The target is an ADF-H domain-containing protein from Agaricomycotina.

Target sequence: MHLNVPTFYLILTTTTMSSATVDIPQAVKDSLRKFRFARRNAGTAAIVIKINKAKLIMEEVEQFDNISIEELAEELPENSPRYVVLSHELKHKDGRTSFPLVLINWAPTTSETGMLTLHASALLNFQNTADVSKVIEIREGPEALTKEEVDSKLLS

Starting minibinder sequence: YSAEFYARLGASLRQFRRILERRGIPPGRAAEFEAAFVRYFAANKGKEADEIHRAFMRLVRPHL

Here is the predicted structure of the unmutated complex.
């Protein structure tokens, strides 16, 4: 049985549209690259990205050069999703300090359903663009985003 | 002020109040910070609520 050309295009187009419906502008890609390659020797840094639903693009909200995890949680909306790339100051039991990159998938369950769906649909594309392998899911709000939780996930 | 404005203010104020509670700010000081938040929000009513919240946190955090 042959897939006819229209059916093949529909399958391919639908799959592509589902995985890339939100555009990541070059300015955002450049900010993520600069953030990833910045050399750090103290403190936790973060870059916060959101989806603009009206334009179907990602936008940089803010960068923090030195912020605690708990302070970062105070900067995030309790009813709207965000992508947060974190360069986290991690102290190991042997006395070493490292600065691993981690993606905080900030997706509070109190967010608008349409925004949560859009945010989830673009997550893989964002993660690939940011080139960050470790993801921490935060759905219950700021109380779930703590230094202890982030340290635990990174040391495990 | 419109009903929409009061709804946006109410949601943002609840978020700010939870921050003060988590930081253990005494009720008397918390009331002062909340009053300042309400004034700041009203003065910036043309901006998005998230933007107003972040800007106010930047101003107030050193005093918490």
């Amino acid at each position: 049985m042959h897939l006819n050309v229209p059916t093949f295009y529909l399958i391919l187009t639908t799959t592509t549209m589902s995985s890339a419906t939100v555009d990541i502008p070059q300015a955002v890609k450049d900010s993520l690259r600069k953030f990833r390659f910045a050399r750090r020797n103290a403190g936790t840094a973060a870059i916060v990205i959101k989806i603009n639903k009206a334009k179907l693009i990602m936008e940089e909200v803010e960068q923090f050069d030195n912020i605690s995890i708990e302070e970062l949680a105070e900067e995030l909306p309790e009813n709207s999703p965000r992508y947060v790339v974190l360069s986290h100051e991690l102290k190991h039991k042997d006395g070493r300090t490292s600065f691993p990159l981690v993606l905080i998938n900030w997706a509070p369950t109190t967010s608008e359903t349409g925004m949560l769906t859009l945010h989830a649909s673009a997550l893989l594309n964002f993660q690939n663009t940011a080139d960050v392998s470790k993801v921490i899911e935060i759905r219950e709000g700021p109380e779930a985003l703590t230094k202890e939780e982030v340290d635990s996930k990174l040391l495990s | 002020y419109s009903a929409e404005f009061y709804a946006r203010l109410g949601a943002s104020l609840r978020q700010f109040r939870r921050i003060l509670e988590r930081r253990g700010i005494p009720p008397g000081r918390a009331a002062e910070f909340e009053a300042a938040f309400v004034r700041y929000f009203a003065a910036n009513k043309g901006k998005e609520a998230d933007e107003i919240h972040r800007a106010f946190m930047r101003l107030v955090r050193p005093h918490l």

All structures here are computer models, and every effect on binding is predicted from them rather than measured.

## Candidate 1: R23M+M57E

Both replaced binder residues meet target E74: R23 in helix 1 forms a salt bridge with it, and M57 in helix 3 rests against it. Predicted affinity is far lower than for the starting design, which remains the current lead. The model finds no reliable binding position, plausibly because a positive charge disappears and a negative one arrives beside the same glutamate.

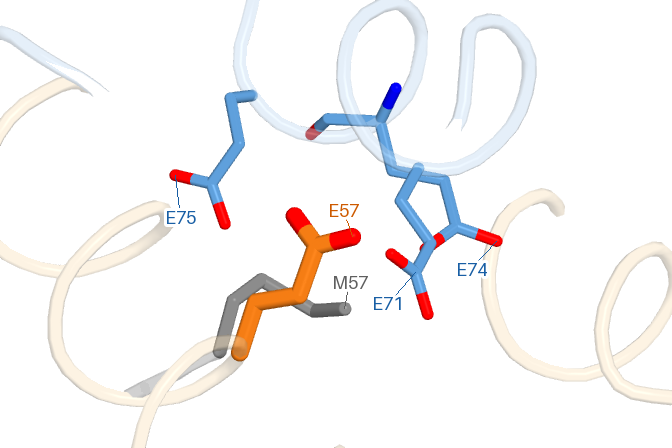
M57E, overlaid on the earlier pose near target E71, E74 and E75, with the old side chain gray, the new one orange and target residues blue. Throughout, dashed lines are the polar contacts of just the one model drawn; the description keeps to bonds found in a majority of the models.

## Candidate 2: Q15W

Binder Q15, in helix 1, hydrogen-bonds to the backbone of target L76 and lies against E78. The replacement is computed to be favorable, and this design becomes the current lead. W15 gives up the hydrogen bond but spreads across target loop residues L76, P77 and E78, while binder R18 adds packing against E78. The broader contact probably outweighs the lost bond.

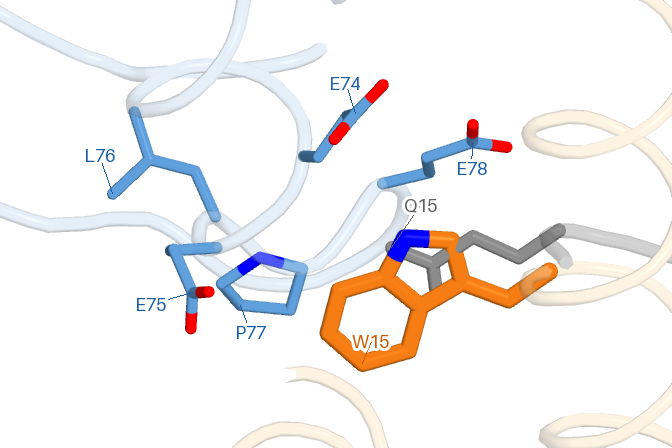
Q15W beside target L76, P77 and E78.

## Candidate 3: A7I+W15R

In binder helix 1, A7 has no lasting contact with the target, while W15 covers the target's L76 to E78 loop. The candidate outperforms the current lead in silico by a wide margin, and both replacements are carried forward. I7 makes no consistent contact either. R15 restores the hydrogen bond to the L76 backbone and leans on E78, while binder R18 loses its added packing. A positive charge may suit this acidic stretch, though this comparison cannot separate the two replacements.

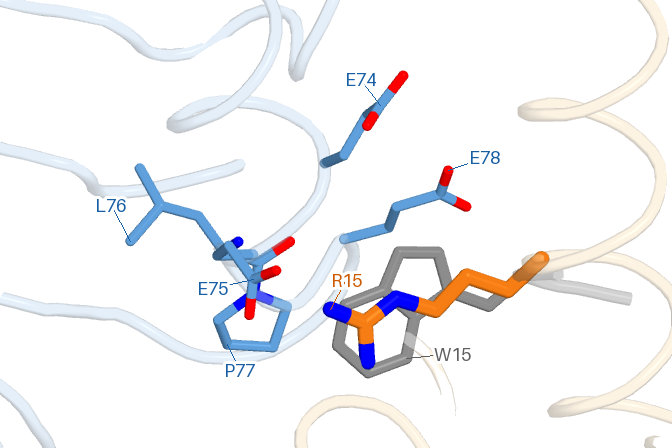
W15R alongside target residues E74 to E78.

## Candidate 4: I19N

I19, in binder helix 1, sits against target E74. With asparagine here, the design is expected to be a much weaker binder than the current lead, and it cannot be placed on the target with confidence. Isoleucine probably covers the nonpolar stem of the glutamate in a way that a polar amide cannot.

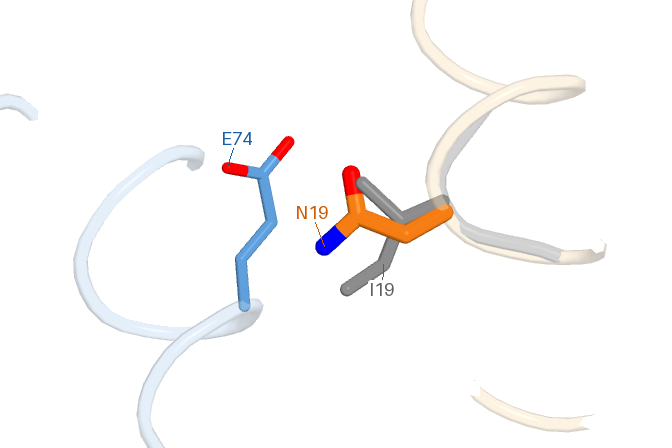
I19N near target E74, superimposed on the earlier pose.

## Candidate 5: R22P+R23I

In binder helix 1, R22 only grazes target E78, P142 and E143, whereas R23 pairs with E74. The calculation strongly disfavors this combination. No dependable pose emerges. Proline may distort the helix and isoleucine cannot form the salt bridge, so either could be responsible.

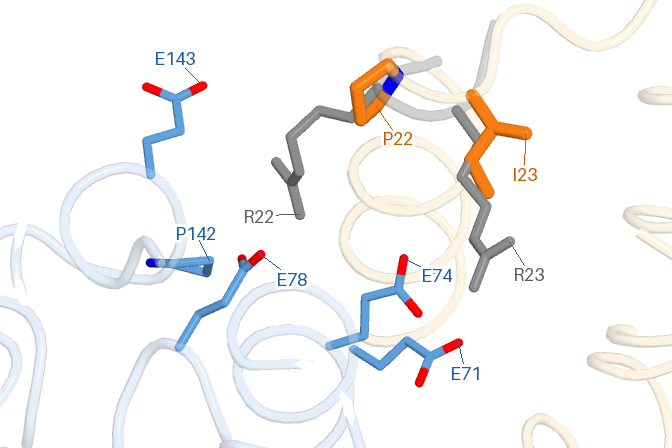
R22P+R23I laid over the earlier pose, with target E71, E74, E78, P142 and E143.

## Candidate 6: R15D

This replacement reverses the charge of binder R15, which bonds to the target's L76 backbone and touches E78. Predicted affinity falls far below that of the current lead. The binding position becomes uncertain, probably because aspartate is repelled by the nearby target glutamates and cannot donate the hydrogen bond.

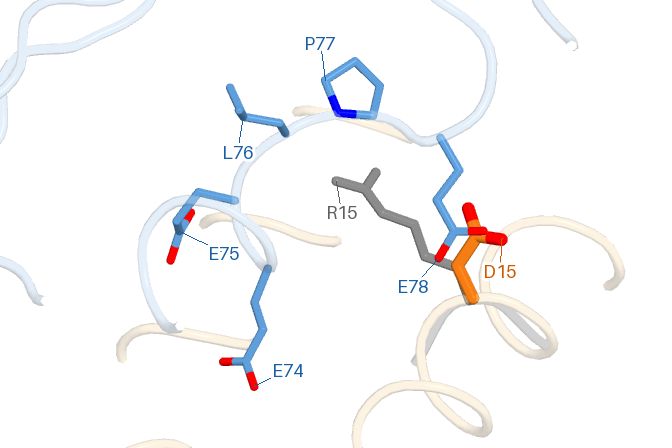
R15D with target E74, E75, L76, P77 and E78.

## Candidate 7: R15Q

Binder R15, in contact with target L76 and E78, returns to the original glutamine while I7 stays. The change is computed to be highly unfavorable. Q15 keeps both the backbone hydrogen bond and the packing, so the contacts do not explain the gap. Longer-range attraction between arginine and the acidic surface is a reasonable guess.

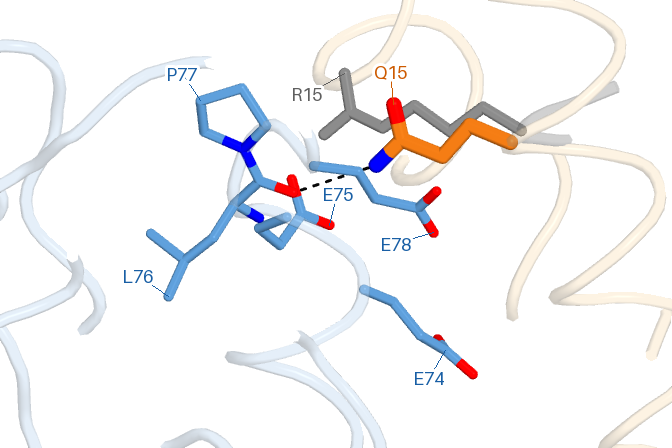
R15Q next to target L76, P77 and E78.

## Candidate 8: I19V+A43E

Binder I19 touches target E74, while A43, in helix 2, has no regular partner on the target. Predicted affinity is essentially unchanged, and neither replacement is kept. V19 still meets E74, E43 makes no lasting contact, and binder R15 gains packing against target P77. A smaller branched hydrophobic residue seems adequate at position 19, although the two replacements could be offsetting each other.

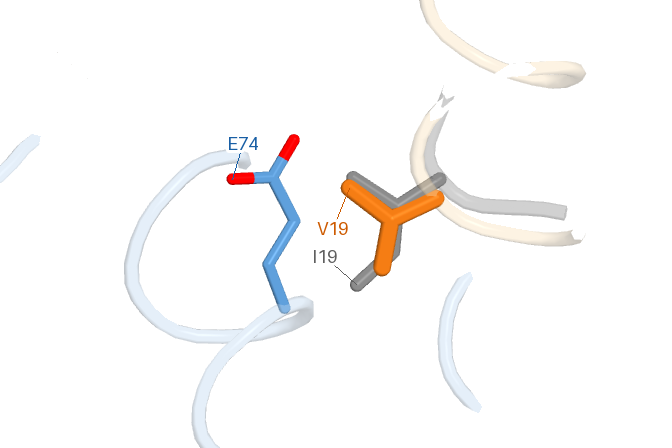
I19V beside target E74.

## Candidate 9: R61H

From binder helix 3, R61 lies along target E71 and forms salt bridges with E74 and E75. The histidine variant substantially underperforms the current lead in silico. H61 retains the E71 contact but loses the salt bridges. Shorter and mostly uncharged, histidine is probably a poor partner for this cluster of glutamates.

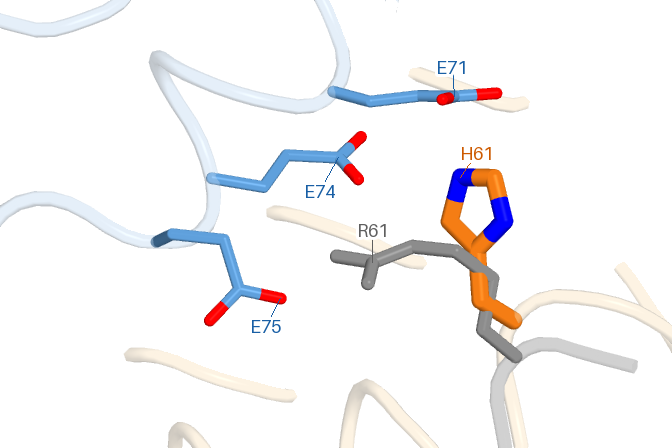
R61H with target E71, E74 and E75.

## Candidate 10: R18H+D50L

Binder R18 in helix 1 forms a salt bridge with target E78, as does binder D50 in helix 3 with target R82. Replacing both is heavily disfavored by the calculation. The model settles on no convincing complex. Neither new side chain is likely to preserve its charge pairing, but the cost of each is unresolved.

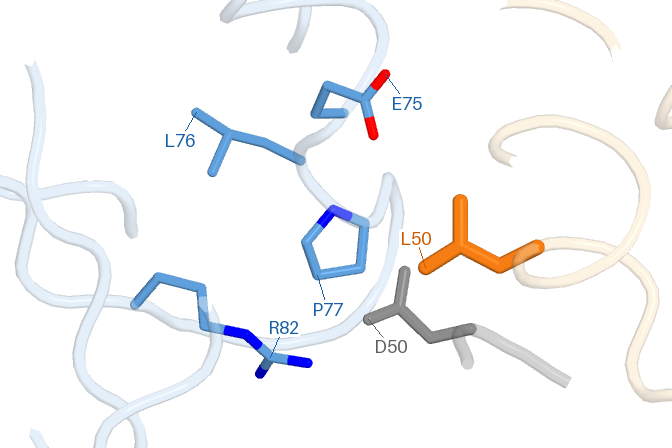
D50L near target E75, L76, P77 and R82.

## Candidate 11: R18A+R54E

Binder R18 pairs with target E78, and R54, in binder helix 3, rests on target V61 while bridging to E62. The result is expected to be a far weaker binder than the current lead.

The binder shifts: A18 has no persistent contact, and E54 turns to target P77 and forms a salt bridge with R82. Binder R15 and R22 gain salt bridges to E78 and E74, respectively. Binder D50 trades its R82 bridge for contact with P77, and M57 and R61 lose their packing on the target helix. Repulsion between E54 and target E62 may drive this rearrangement, and the new pairings apparently do not compensate.

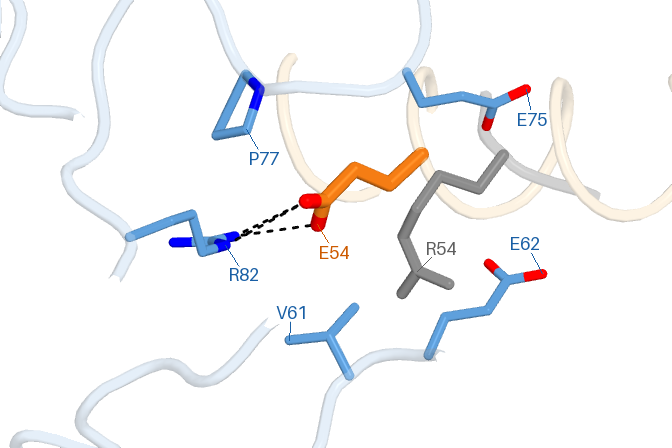
R54E among target V61, E62, P77 and R82.

## Candidate 12: R54K+M57S

In binder helix 3, R54 contacts target V61 and E62, and M57 contacts E74. Together the replacements give a much lower predicted affinity. K54 keeps the E62 salt bridge but leaves V61, and S57 has no stable contact. Binder R58 gains packing and a salt bridge with target E75, but D50 loses its bridge to target R82 and H53 its hydrogen bond to the E74 backbone. Since charge is preserved, lost packing at one or both positions is a likely cause.

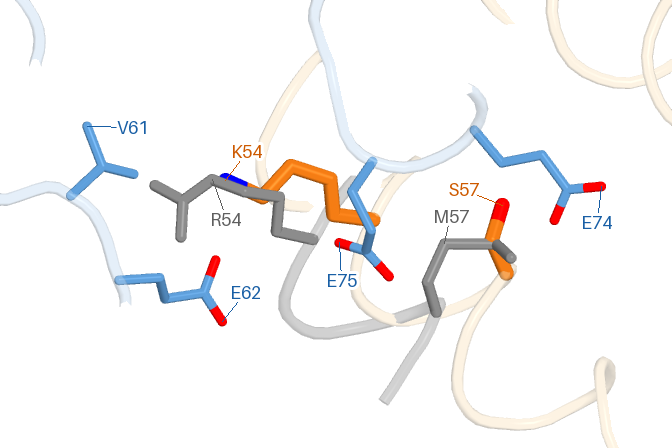
R54K+M57S with target V61, E62, E74 and E75.

## Candidate 13: R15W

Tryptophan returns, now alongside I7, in place of the binder arginine that meets target L76 and E78. The calculation disfavors it by a large margin. W15 again covers L76, P77 and E78 without the hydrogen bond. Binder R22 gains a salt bridge to target E143, but binder R54 comes near the like-charged target R82. This comparison isolates position 15 and supports a real contribution from arginine in candidate 3, probably through charge and hydrogen bonding together.

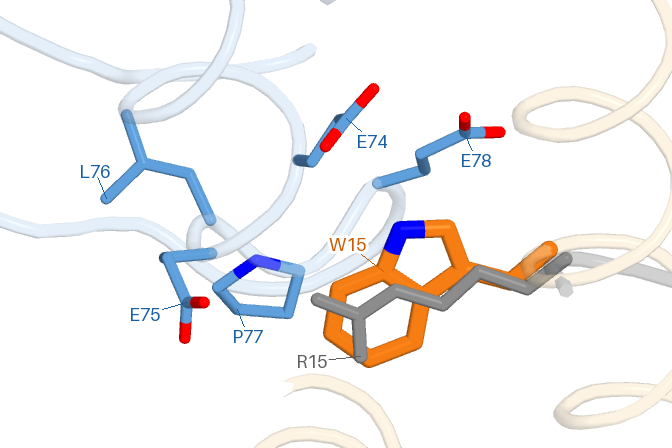
R15W beside target L76, P77 and E78.

## Candidate 14: E48Y+M57K

E48 lies in a binder loop with no sustained target contact, while binder M57 lies against target E74. This pair is computed to be very unfavorable, and the docking is left unresolved. Lysine might seem a natural partner for glutamate, but the site may need methionine's nonpolar packing. An effect of E48Y cannot be excluded.

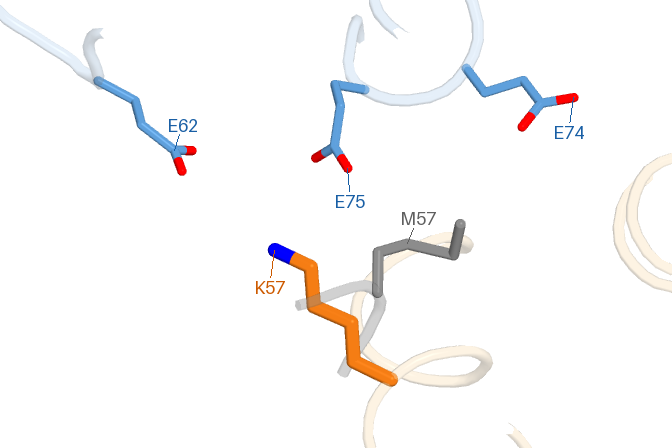
M57K near target E62, E74 and E75.

## Candidate 15: R18Y

Binder R18, the salt-bridge partner of target E78, is replaced on its own. Predicted affinity is sharply lower than for the current lead. Y18 instead touches target E143 and hydrogen-bonds to it. That neutral interaction appears to be a poor substitute for the charge pair with E78.

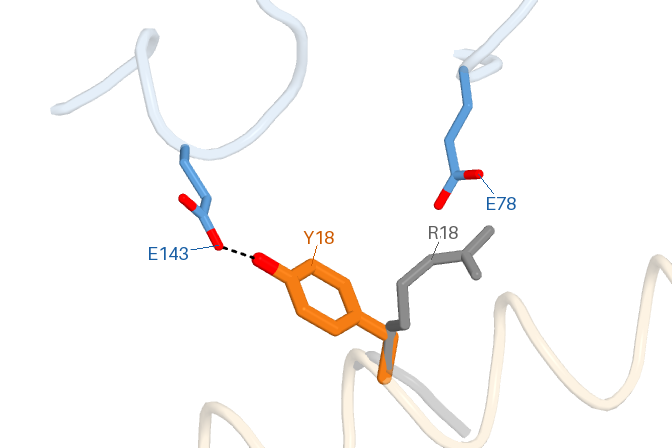
R18Y with target E78 and E143.

## Candidate 16: E48R+D50Y

Binder E48 makes no consistent contact from its loop, and nearby D50 pairs with target R82. In silico, the candidate greatly underperforms the current lead. It has no trustworthy pose. Exchanging the salt bridge for a bulky neutral ring could explain this, in line with candidate 10, though neither candidate changes D50 alone.

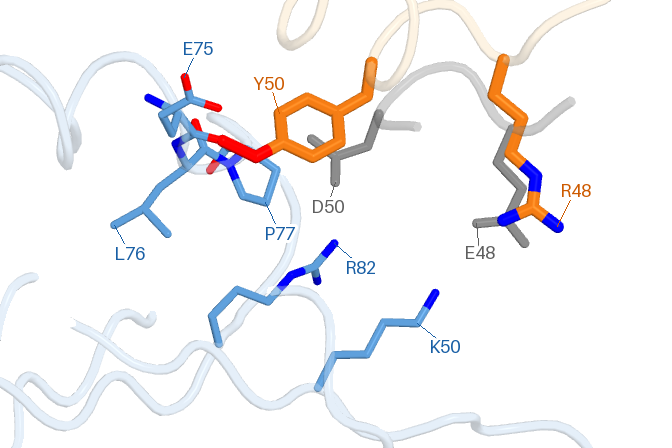
E48R+D50Y near target K50, P77 and R82.

## Candidate 17: R15F

Phenylalanine takes the place of binder R15, which bonds to the target's L76 backbone and rests on E78. A much weaker binder is expected. F15 keeps only the E78 packing, and binder R54 ends up close to the positive target R82. As with tryptophan, an aromatic ring seems unable to make up for arginine's charge and hydrogen bond.

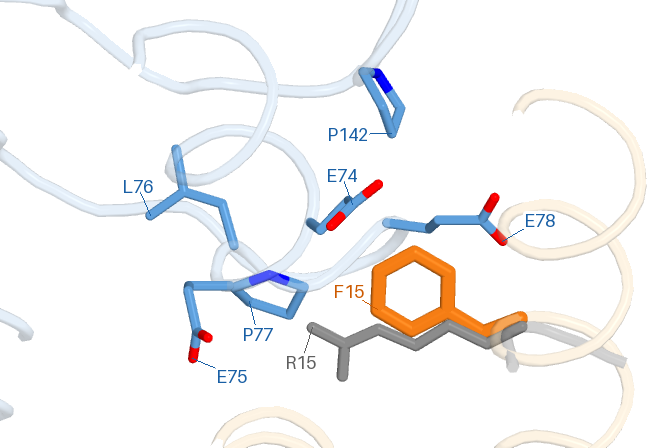
R15F with target L76, P77, E78 and P142.

## Candidate 18: R15E+I19A

These binder residues sit a turn apart in helix 1, with R15 meeting target L76 and E78 and I19 meeting E74. The combination is strongly disfavored by the calculation, and no clear binding arrangement is found. Glutamate probably repels the acidic surface, while alanine may be too small to cover E74.

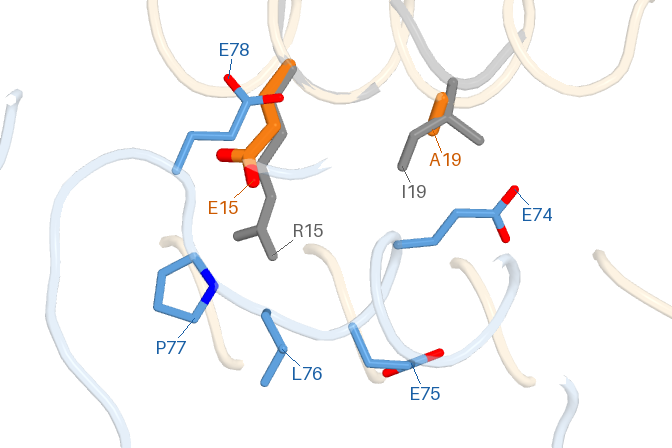
R15E+I19A superimposed on the earlier pose, beside target E74 to E78.

## Candidate 19: I19R+M57R

Binder I19 and M57, which press on target E74 from helices 1 and 3, both become arginine. Predicted affinity is far lower than for the current lead. The model cannot position this binder reliably. Target E74 already pairs with binder R23 and R61, so more arginines may crowd like charges together while removing nonpolar packing.

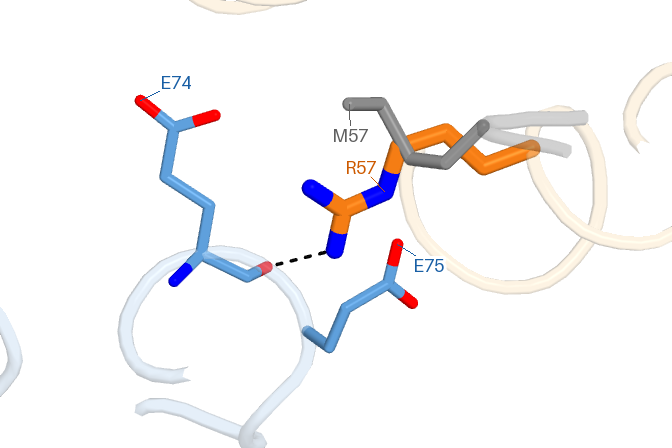
M57R beside target E74 and E75.

## What the predictions favor

The best design overall is candidate 3, which differs from the start by A7I+Q15R. It is expected to be a much stronger binder than the starting design, and its interface is modelled with confidence.

Final sequence: YSAEFYIRLGASLRRFRRILERRGIPPGRAAEFEAAFVRYFAANKGKEADEIHRAFMRLVRPHL

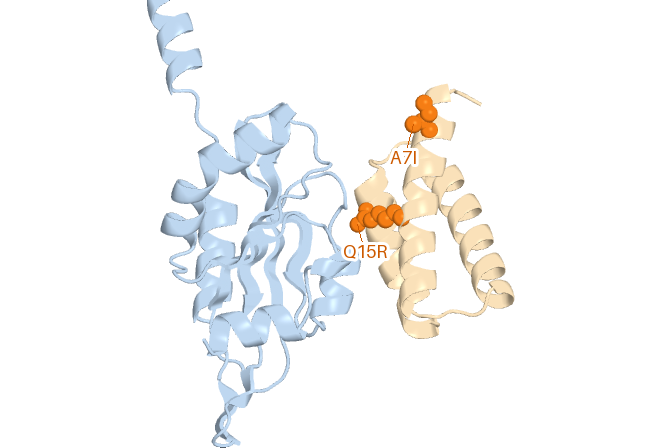
The whole final complex, with the target pale blue, the binder pale orange and the changed side chains I7 and R15 as orange spheres.

The predictions favor a binder whose helices 1 and 3 present long, positive side chains to the target's acidic surface. Single replacements support arginine at binder position 15, for the L76 backbone and E78; at 18, for the E78 salt bridge; and at 61, for E71, E74 and E75. Binder R23 pairs with target E74, R54 with E62, and the oppositely charged D50 with R82, although the evidence for these comes from combined replacements. Binder H53 and R58 contact the target's E74 backbone and E62, respectively, but are never varied, and the separate contribution of I7 is unknown.

Charge alone does not appear sufficient. The calculation favors keeping hydrophobic residues around target E74: isoleucine or perhaps valine at binder position 19, and methionine at 57. It disfavors the designs with polar, charged or very small residues at those sites, as well as those with acidic residues facing the target's glutamates, neutral rings in place of the key arginines, or a proline in helix 1.